Scientist: The target is a DUF458 domain-containing protein from Bacillales.

Target sequence: MQFYHPRTGRISLDQIISDIYAFIEQDRNAVYKMVIGTDSQTNHKETLFVTAIILHRVGKGALFYYSKKRSRPLLDLRFRIYKETEYSLDLMERLKEKGFLGASLELPVEVHLDVGRQGETRKLIQEVVGWVTAVGYTAKIKPDAYAASSVADRFTK

Starting minibinder sequence: QPDEKVFTPKELIEFILALIEELENSDDPDNEQLMAGIIAFFMALKVFTGVEVKFAEQLEELENQ

Here is the predicted structure of the unmutated complex.
Amino acid sequence: MQFYHPRTGRISLDQIISDIYAFIEQDRNAVYKMVIGTDSQTNHKETLFVTAIILHRVGKGALFYYSKKRSRPLLDLRFRIYKETEYSLDLMERLKEKGFLGASLELPVEVHLDVGRQGETRKLIQEVVGWVTAVGYTAKIKPDAYAASSVADRFTK
Amino acid sequence: QPDEKVFTPKELIEFILALIEELENSDDPDNEQLMAGIIAFFMALKVFTGVEVKFAEQLEELENQ
Repeated sequence: MQFYHPRTGRISLDQIISDIYAFIEQDRNAVYKMVIGTDSQTNHKETLFVTAIILHRVGKGALFYYSKKRSRPLLDLRFRIYKETEYSLDLMERLKEKGFLGASLELPVEVHLDVGRQGETRKLIQEVVGWVTAVGYTAKIKPDAYAASSVADRFTK
Repeated sequence: QPDEKVFTPKELIEFILALIEELENSDDPDNEQLMAGIIAFFMALKVFTGVEVKFAEQLEELENQ
């Protein structure tokens, strides 16, 4: 399983674990939550699965990393959900085998399941744009979150 | 001080929109690398939205008005 960081490229699971420890050490008084999840997109050529590790410093920022897997088009919804669950739990097991997720961190971990998407790429884009727009509207209604709303304004106008 | 690897909510939105634009301008509308990136950033954005319950609750109220 090959992982990536969106800015720096290929990264090993061992380095991801090291980054998480370093991130928590930078501010041990912050609140942290870890999310592991898999999502997918199915079209006529393939099903693309994306498994992510997200470490959220609540209210401040996040580290995240992902891996991707391709398969033949999996049109059966139940089978896609099974594969997404399998990939997420496999990642949880790999982290546990490396001694990560010990009780000494007191790090809440959530596994997020998604039904995945089937159809044209435009459907994914429409969903994503909808969420981005909604986040932008929330920021506009709360003026003290002004910096976040300026990004949405550029792309909605 | 932002670490090179750390993302803020503003940066997540900026990267998502940049990847969407790049995909729309691509010769391959199903470019796997761009799609994987969009999906990954979207998963991260959902985590921020879920943790900021106050924003999500207000969003739902606005959409239902």

Colleague: None of these binders has been made or tested, so every structure and binding effect is a prediction.

Scientist: What does E32L do to the starting binder?

Colleague: Predicted affinity falls. E32, in the binder's second helix, lies against target L48 and forms a salt bridge with target R70, despite the like charge of target E46 nearby. The mutant cannot be placed reliably, but leucine has no charge to pair with R70, which may be the cost.

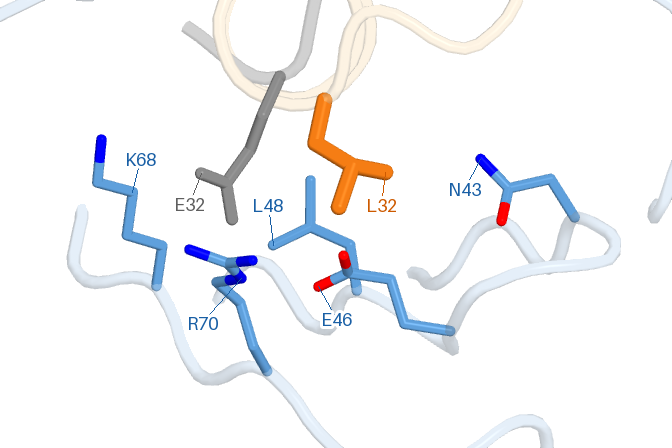
E32L near target E46, L48 and R70, with the old side chain gray, the new one orange and target residues blue. The close-ups each come from a single predicted structure, whose polar contacts are dashed; the text counts only contacts that most of the models share.

Scientist: What about A40Q, further along that helix?

Colleague: It is expected to be a much weaker binder. The alanine's methyl group rests on target Y66. With no trustworthy pose for the mutant, I can only infer that a long, polar glutamine fits poorly against this aromatic surface.

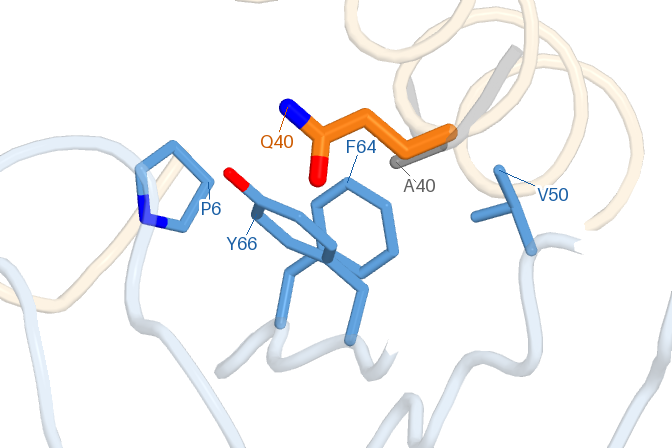
A40Q beside target V50, F64 and Y66.

Scientist: And E14L+F48R?

Colleague: Predicted affinity falls sharply. Binder E14, in the first helix, has no lasting target contact, while F48, in the second, covers target H56, G61 and A62. A charge may be unwelcome there, but the mutant's placement is uncertain and the mutations are not separated.

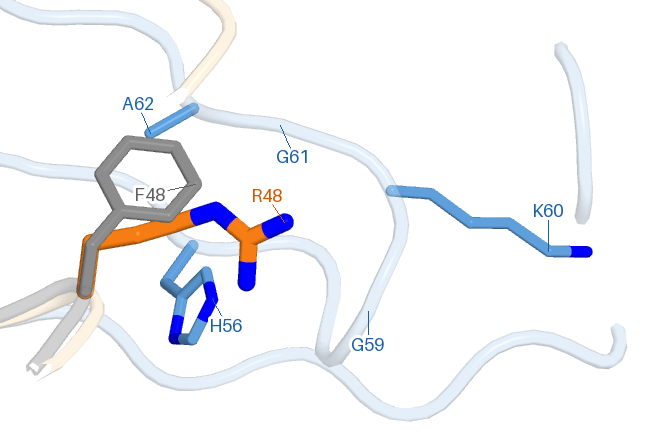
F48R with target H56, G61 and A62.

Scientist: How does L17I+Q58E compare with the start?

Colleague: The prediction is a weaker binder. Neither original residue, in the binder's first and third helices respectively, touches the target consistently, and the mutant has no dependable pose. The contacts do not explain this result.

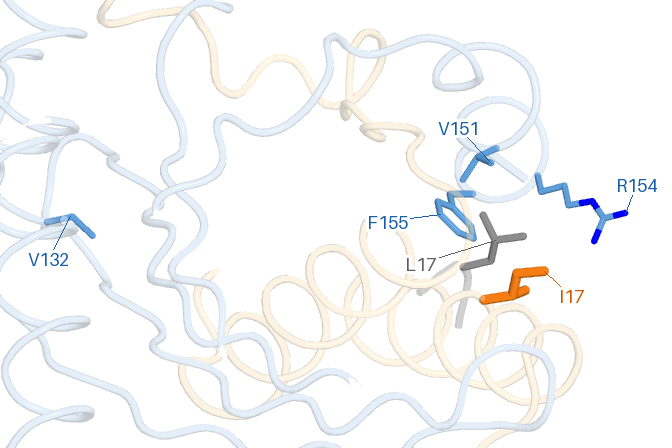
L17I with target V132, R154 and F155.

Scientist: What happens with F7Y?

Colleague: Predicted affinity falls, so the start remains the running best. F7, in the binder's opening loop, nestles among target H5, P6, R7 and F64, with a backbone hydrogen bond to target A62. Tyrosine adds only a hydroxyl, which suggests a selective site, though its own position is unresolved.

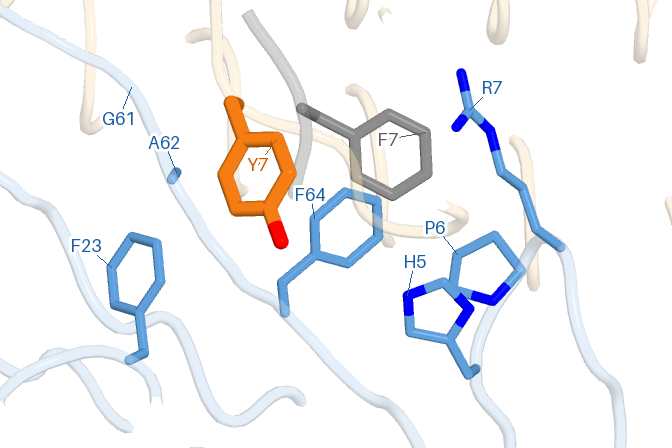
F7Y among target H5, P6, R7, A62 and F64.

Scientist: What does F55N do, in the loop before the third helix?

Colleague: Predicted affinity rises, making this the running best. Neither side chain holds a steady target contact, but the binder shifts. Its Q33 gains a hydrogen bond to target K68, and its M35 and K46 reach target L48 and Y146. Meanwhile, binder I20 leaves target I125 and V128, and binder V6 leaves target L63. The benefit seems indirect, perhaps through how the binder sits.

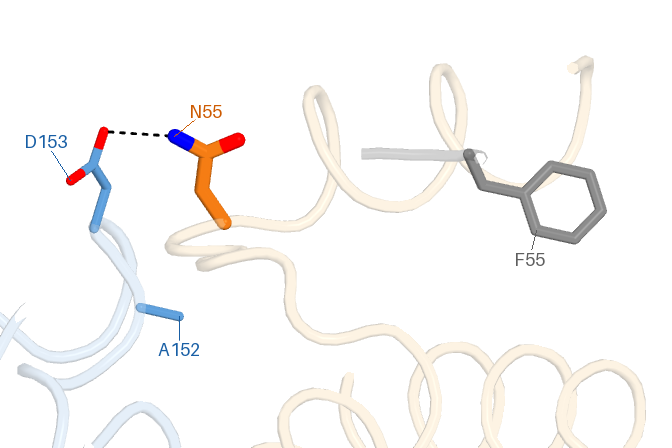
F55N near target A152 and D153, with the old binder laid onto the new pose.

Scientist: On that background, what about F7E+D30N+A36W?

Colleague: A far weaker binder is expected, and the pose is different. Glutamate loses the contacts of binder F7, and D30N removes a loop salt bridge to target K45. In the second helix, tryptophan meets target L48, K68 and R70, where alanine meets Y66 and K68. Losing the aromatic anchor is a plausible cause, but any of the three could contribute.

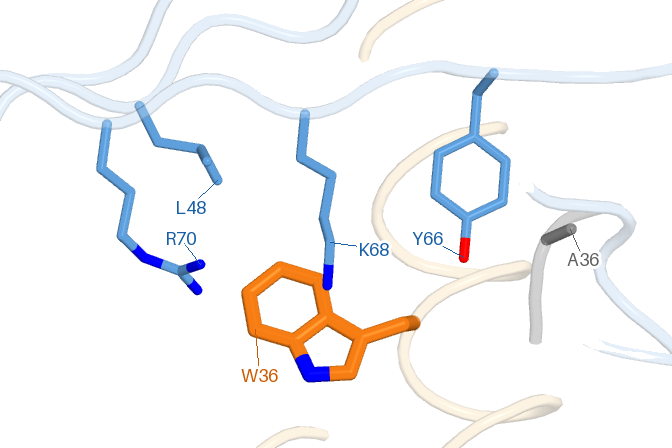
A36W near target L48, Y66, K68 and R70, with the old binder laid onto the new pose.

Scientist: And K5N+L23P?

Colleague: Predicted affinity falls steeply. Asparagine keeps the binder loop's backbone hydrogen bond to target H5, but loses lysine's salt bridge to target D19 and its contact with target T8. Proline gives up leucine's contact with target F155 and may also distort the first helix. Their shares of the loss are unknown.

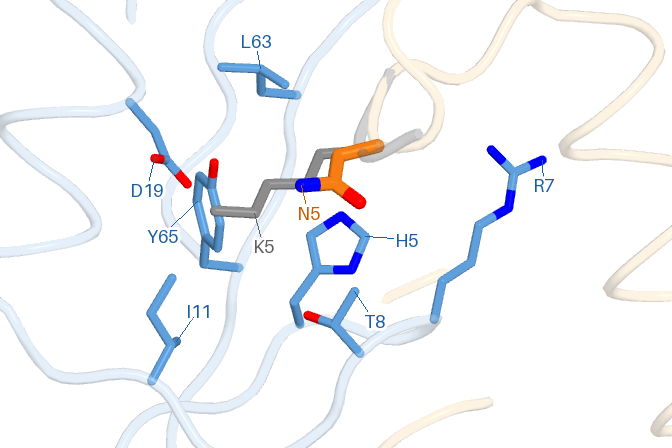
K5N with target H5, T8 and D19.

Scientist: What does G37P do in the second helix?

Colleague: Predicted affinity is about unchanged, so it is not carried forward. Proline rests against target Y66, which glycine only grazes. Binder V6 and D30 gain contacts with target L63 and N43, while binder Q33 loses its hydrogen bond to target K68 and binder M35 leaves target Q41. These changes may cancel.

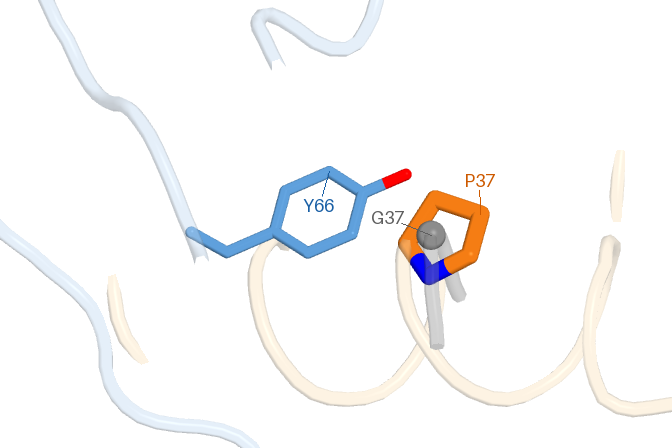
G37P beside target Y66.

Scientist: How about Q33E+F41G+F48H, all in that helix?

Colleague: This is expected to be a stronger binder, and it becomes the running best. Histidine stays against target H56 and G61, losing A62 but adding a hydrogen bond to H56. Glutamate loses glutamine's hydrogen bonds to target Y66 and K68, and glycine gives up most of phenylalanine's contact with target P6 and F64. Binder F15 now reaches that F64. The new hydrogen bond or the repacking could help, but no mutation can be credited alone.

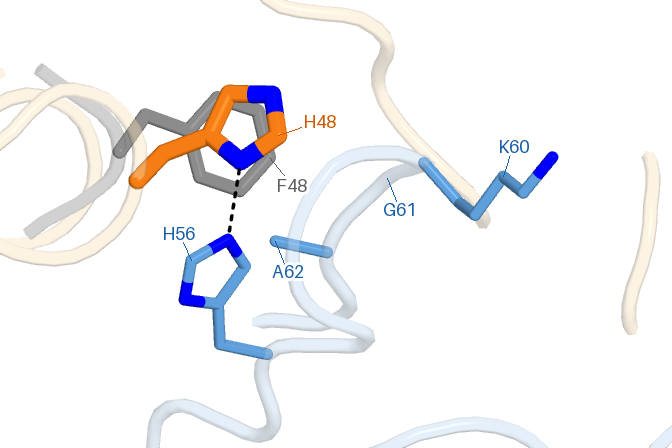
F48H with target H56, G61 and A62.

Scientist: From there, what does E4D+F7Y+H48R give?

Colleague: A large fall in predicted affinity. In the binder's loop, aspartate keeps the backbone hydrogen bond to target R7 but leaves target T8, while tyrosine keeps phenylalanine's contacts and adds a hydrogen bond to R7. Arginine loses histidine's hydrogen bond to target H56. F7Y is unfavorable alone in the starting binder, and arginine at 48 again accompanies a large drop, so both are suspects.

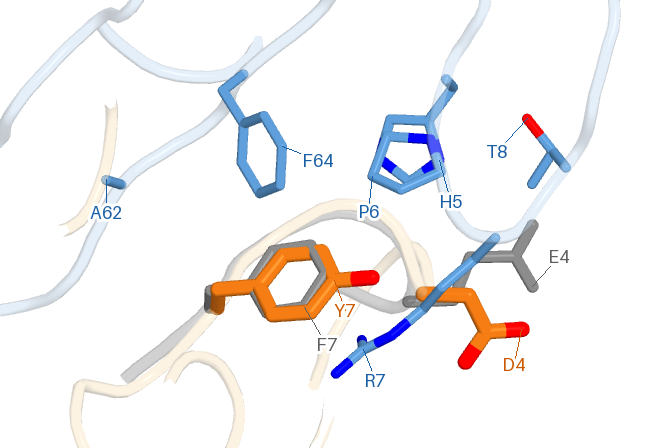
F7Y and E4D near target P6, R7, T8 and F64.

Scientist: And L23I, in the first helix?

Colleague: Predicted affinity holds about level, and the running best keeps leucine. In this background leucine has no persistent target contact, and isoleucine merely brushes target F155. Binder M35 regains target L48, with no evident benefit.

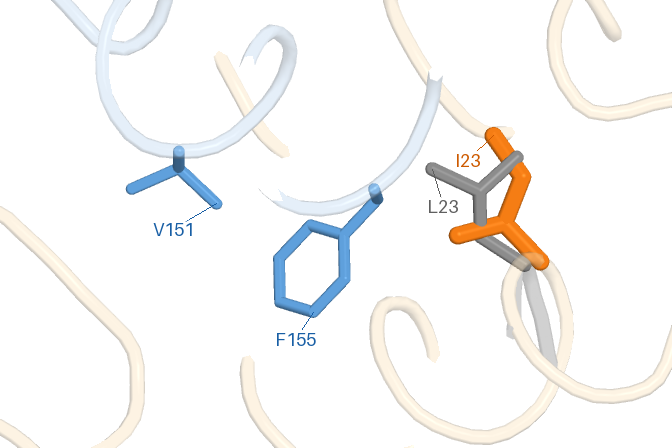
L23I near target V151 and F155.

Scientist: What about E11M+A40I?

Colleague: The expectation is a much weaker binder. Methionine removes the first helix's salt bridge to target R7. Isoleucine reaches target A52 as well as F64 and Y66, but the binder shifts, and its V6 loses a backbone hydrogen bond to target R7. Together with A40Q, this suggests that position 40 has little spare room, though the lost salt bridge may matter too.

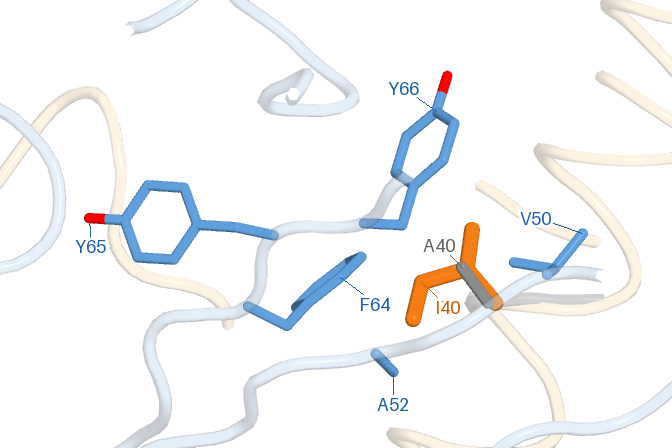
A40I among target A52, F64 and Y66.

Scientist: How does V47Y fare, near the end of the second helix?

Colleague: Predicted affinity falls. Valine fits against target V35, I54 and H56, whereas tyrosine trades H56 for H112. Binder K46 gains target Y146, but binder M35 and I39 lose target Q41 and D39. The larger ring may unsettle the helix on a patch suited to a compact hydrophobic group.

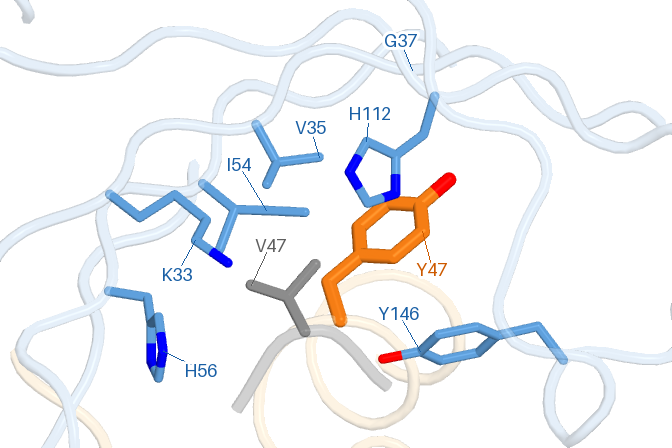
V47Y with target V35, I54, H56 and H112.

Scientist: And F7Q+E32R?

Colleague: It is predicted to be a weaker binder. Glutamine keeps the backbone hydrogen bond to target A62 but loses the ring's contacts with target P6, R7 and F64. Arginine pairs with target E46 and hydrogen bonds to target Q41, at the price of glutamate's salt bridges to target K68 and R70. Binder V6 and H48 also lose hydrogen bonds. The new pairing apparently cannot cover these losses.

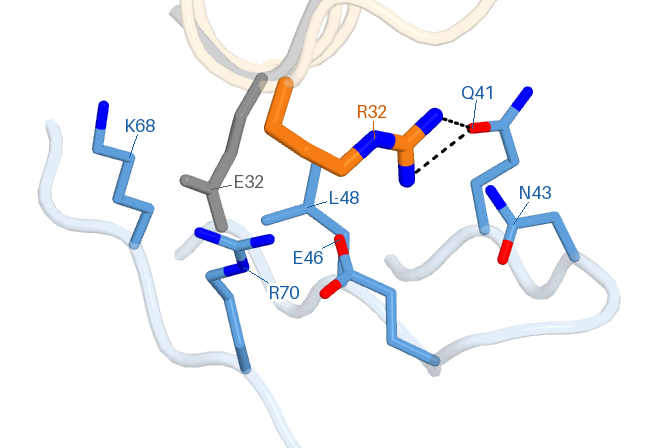
E32R near target Q41, E46, K68 and R70.

Scientist: What comes of G41F+E52R?

Colleague: Predicted affinity falls a long way. The restored phenylalanine touches target P6, F64 and F155, while arginine, in the loop after the second helix, loses glutamate's salt bridge to target K142. The pose shifts, taking binder F15 off target P6 and F64. Crowding by the ring, the charge reversal or both could be responsible.

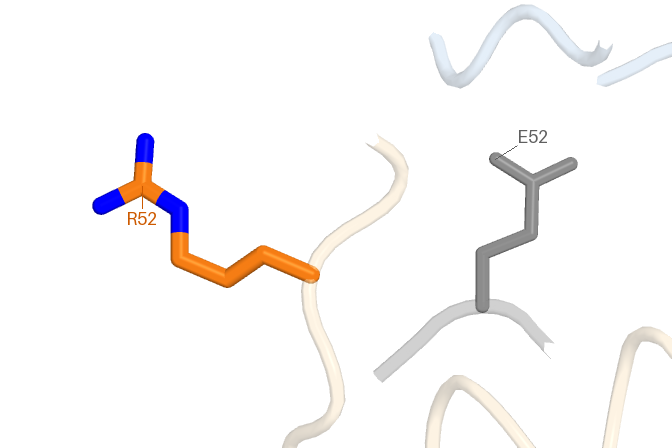
E52R with the old binder laid onto the new pose and no target residue close enough to be drawn.

Scientist: What does G37P do on the current running best?

Colleague: Here predicted affinity rises, and the proline is kept. It again turns a glancing touch on target Y66 into a fuller one, while binder F15 leaves target F64. The background now includes Q33E+F41G+F48H, so there is no binder Q33 hydrogen bond to lose. That might explain why the same mutation has a different effect.

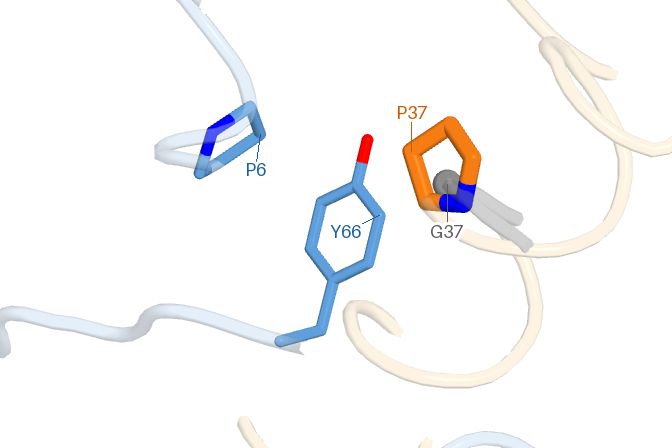
G37P with target P6 and Y66.

Scientist: And H48M+E60K?

Colleague: A stronger binder is expected, so both join the running best. Methionine lies against target G61 and A62, where histidine meets H56 and G61. In the third helix, lysine drops glutamate's faint contact with target K157. Binder F15 and M43 gain target R7 and D39. A flexible hydrophobic chain may suit position 48, but its effect is not isolated.

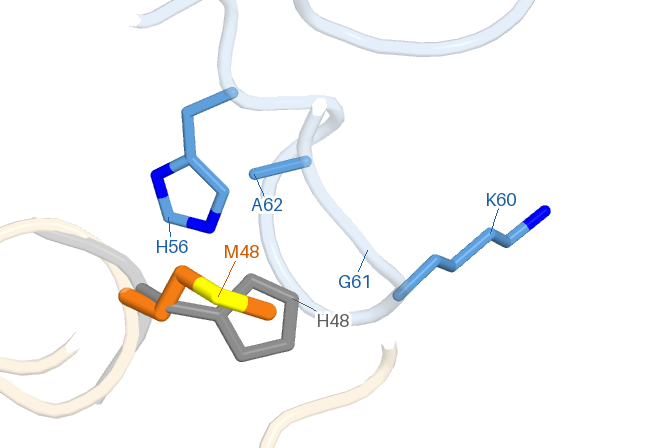
H48M with target H56, G61 and A62.

Scientist: What about F15V+I16L, in the first helix?

Colleague: Predicted affinity stays much the same, and neither is kept. Valine only skims target R7, whereas phenylalanine contacts both P6 and R7, and neither residue at 16 engages the target steadily. Binder F7 gains target H5 as binder M43 loses target D39. The ring at 15 seems dispensable in this combination.

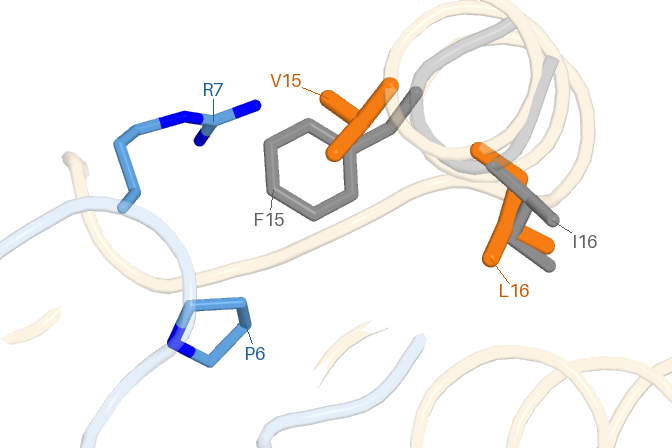
F15V and I16L near target P6 and R7.

Scientist: Which design is best overall?

Colleague: The one carrying Q33E+G37P+F41G+F48M+F55N+E60K. It is expected to be a far stronger binder than the start, and its interface is predicted with confidence.

Its sequence: QPDEKVFTPKELIEFILALIEELENSDDPDNEELMAPIIAGFMALKVMTGVEVKNAEQLKELENQ

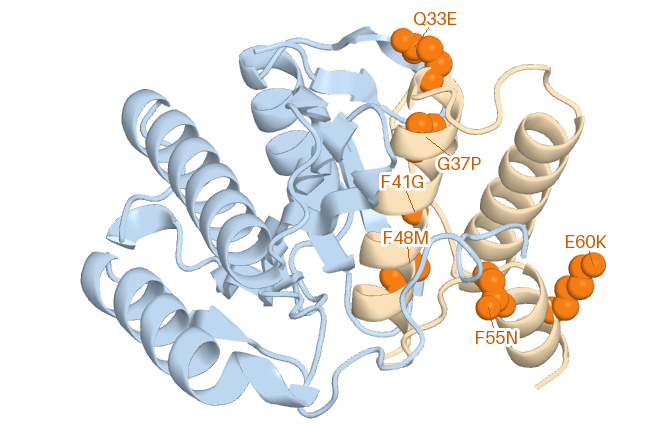
The whole final complex, with the target pale blue, the binder pale orange and side chains that differ from the start as orange spheres.

Scientist: So what does this target want from a binder?

Colleague: The predictions favor an opening loop that makes backbone hydrogen bonds to target H5, R7 and A62. In that loop, lysine at 5 pairs with target D19, and phenylalanine at 7 sits against target P6, R7 and F64.

They also favor a second helix that lays closely fitted hydrophobic side chains on the target's strands: alanine at 40 against target F64 and Y66, valine at 47 against target V35 and I54, and, depending on background, proline at 37 against Y66. Binder M43 lies in this interface too, though no mutant probes it. Glutamates at binder 32 and 33 meet the basic patch of target K68 and R70, and another at 52 pairs with target K142. Asparagine at binder 55 seems to help indirectly, while glycine at 41 and methionine at 48 are favored only as parts of combinations.

The predictions argue against replacing binder F7, enlarging its A40 or V47, or removing the negative charge at 32. Arginine at binder 48 or 52 and proline at 23 also look risky, although that evidence comes only from mutants with several changes.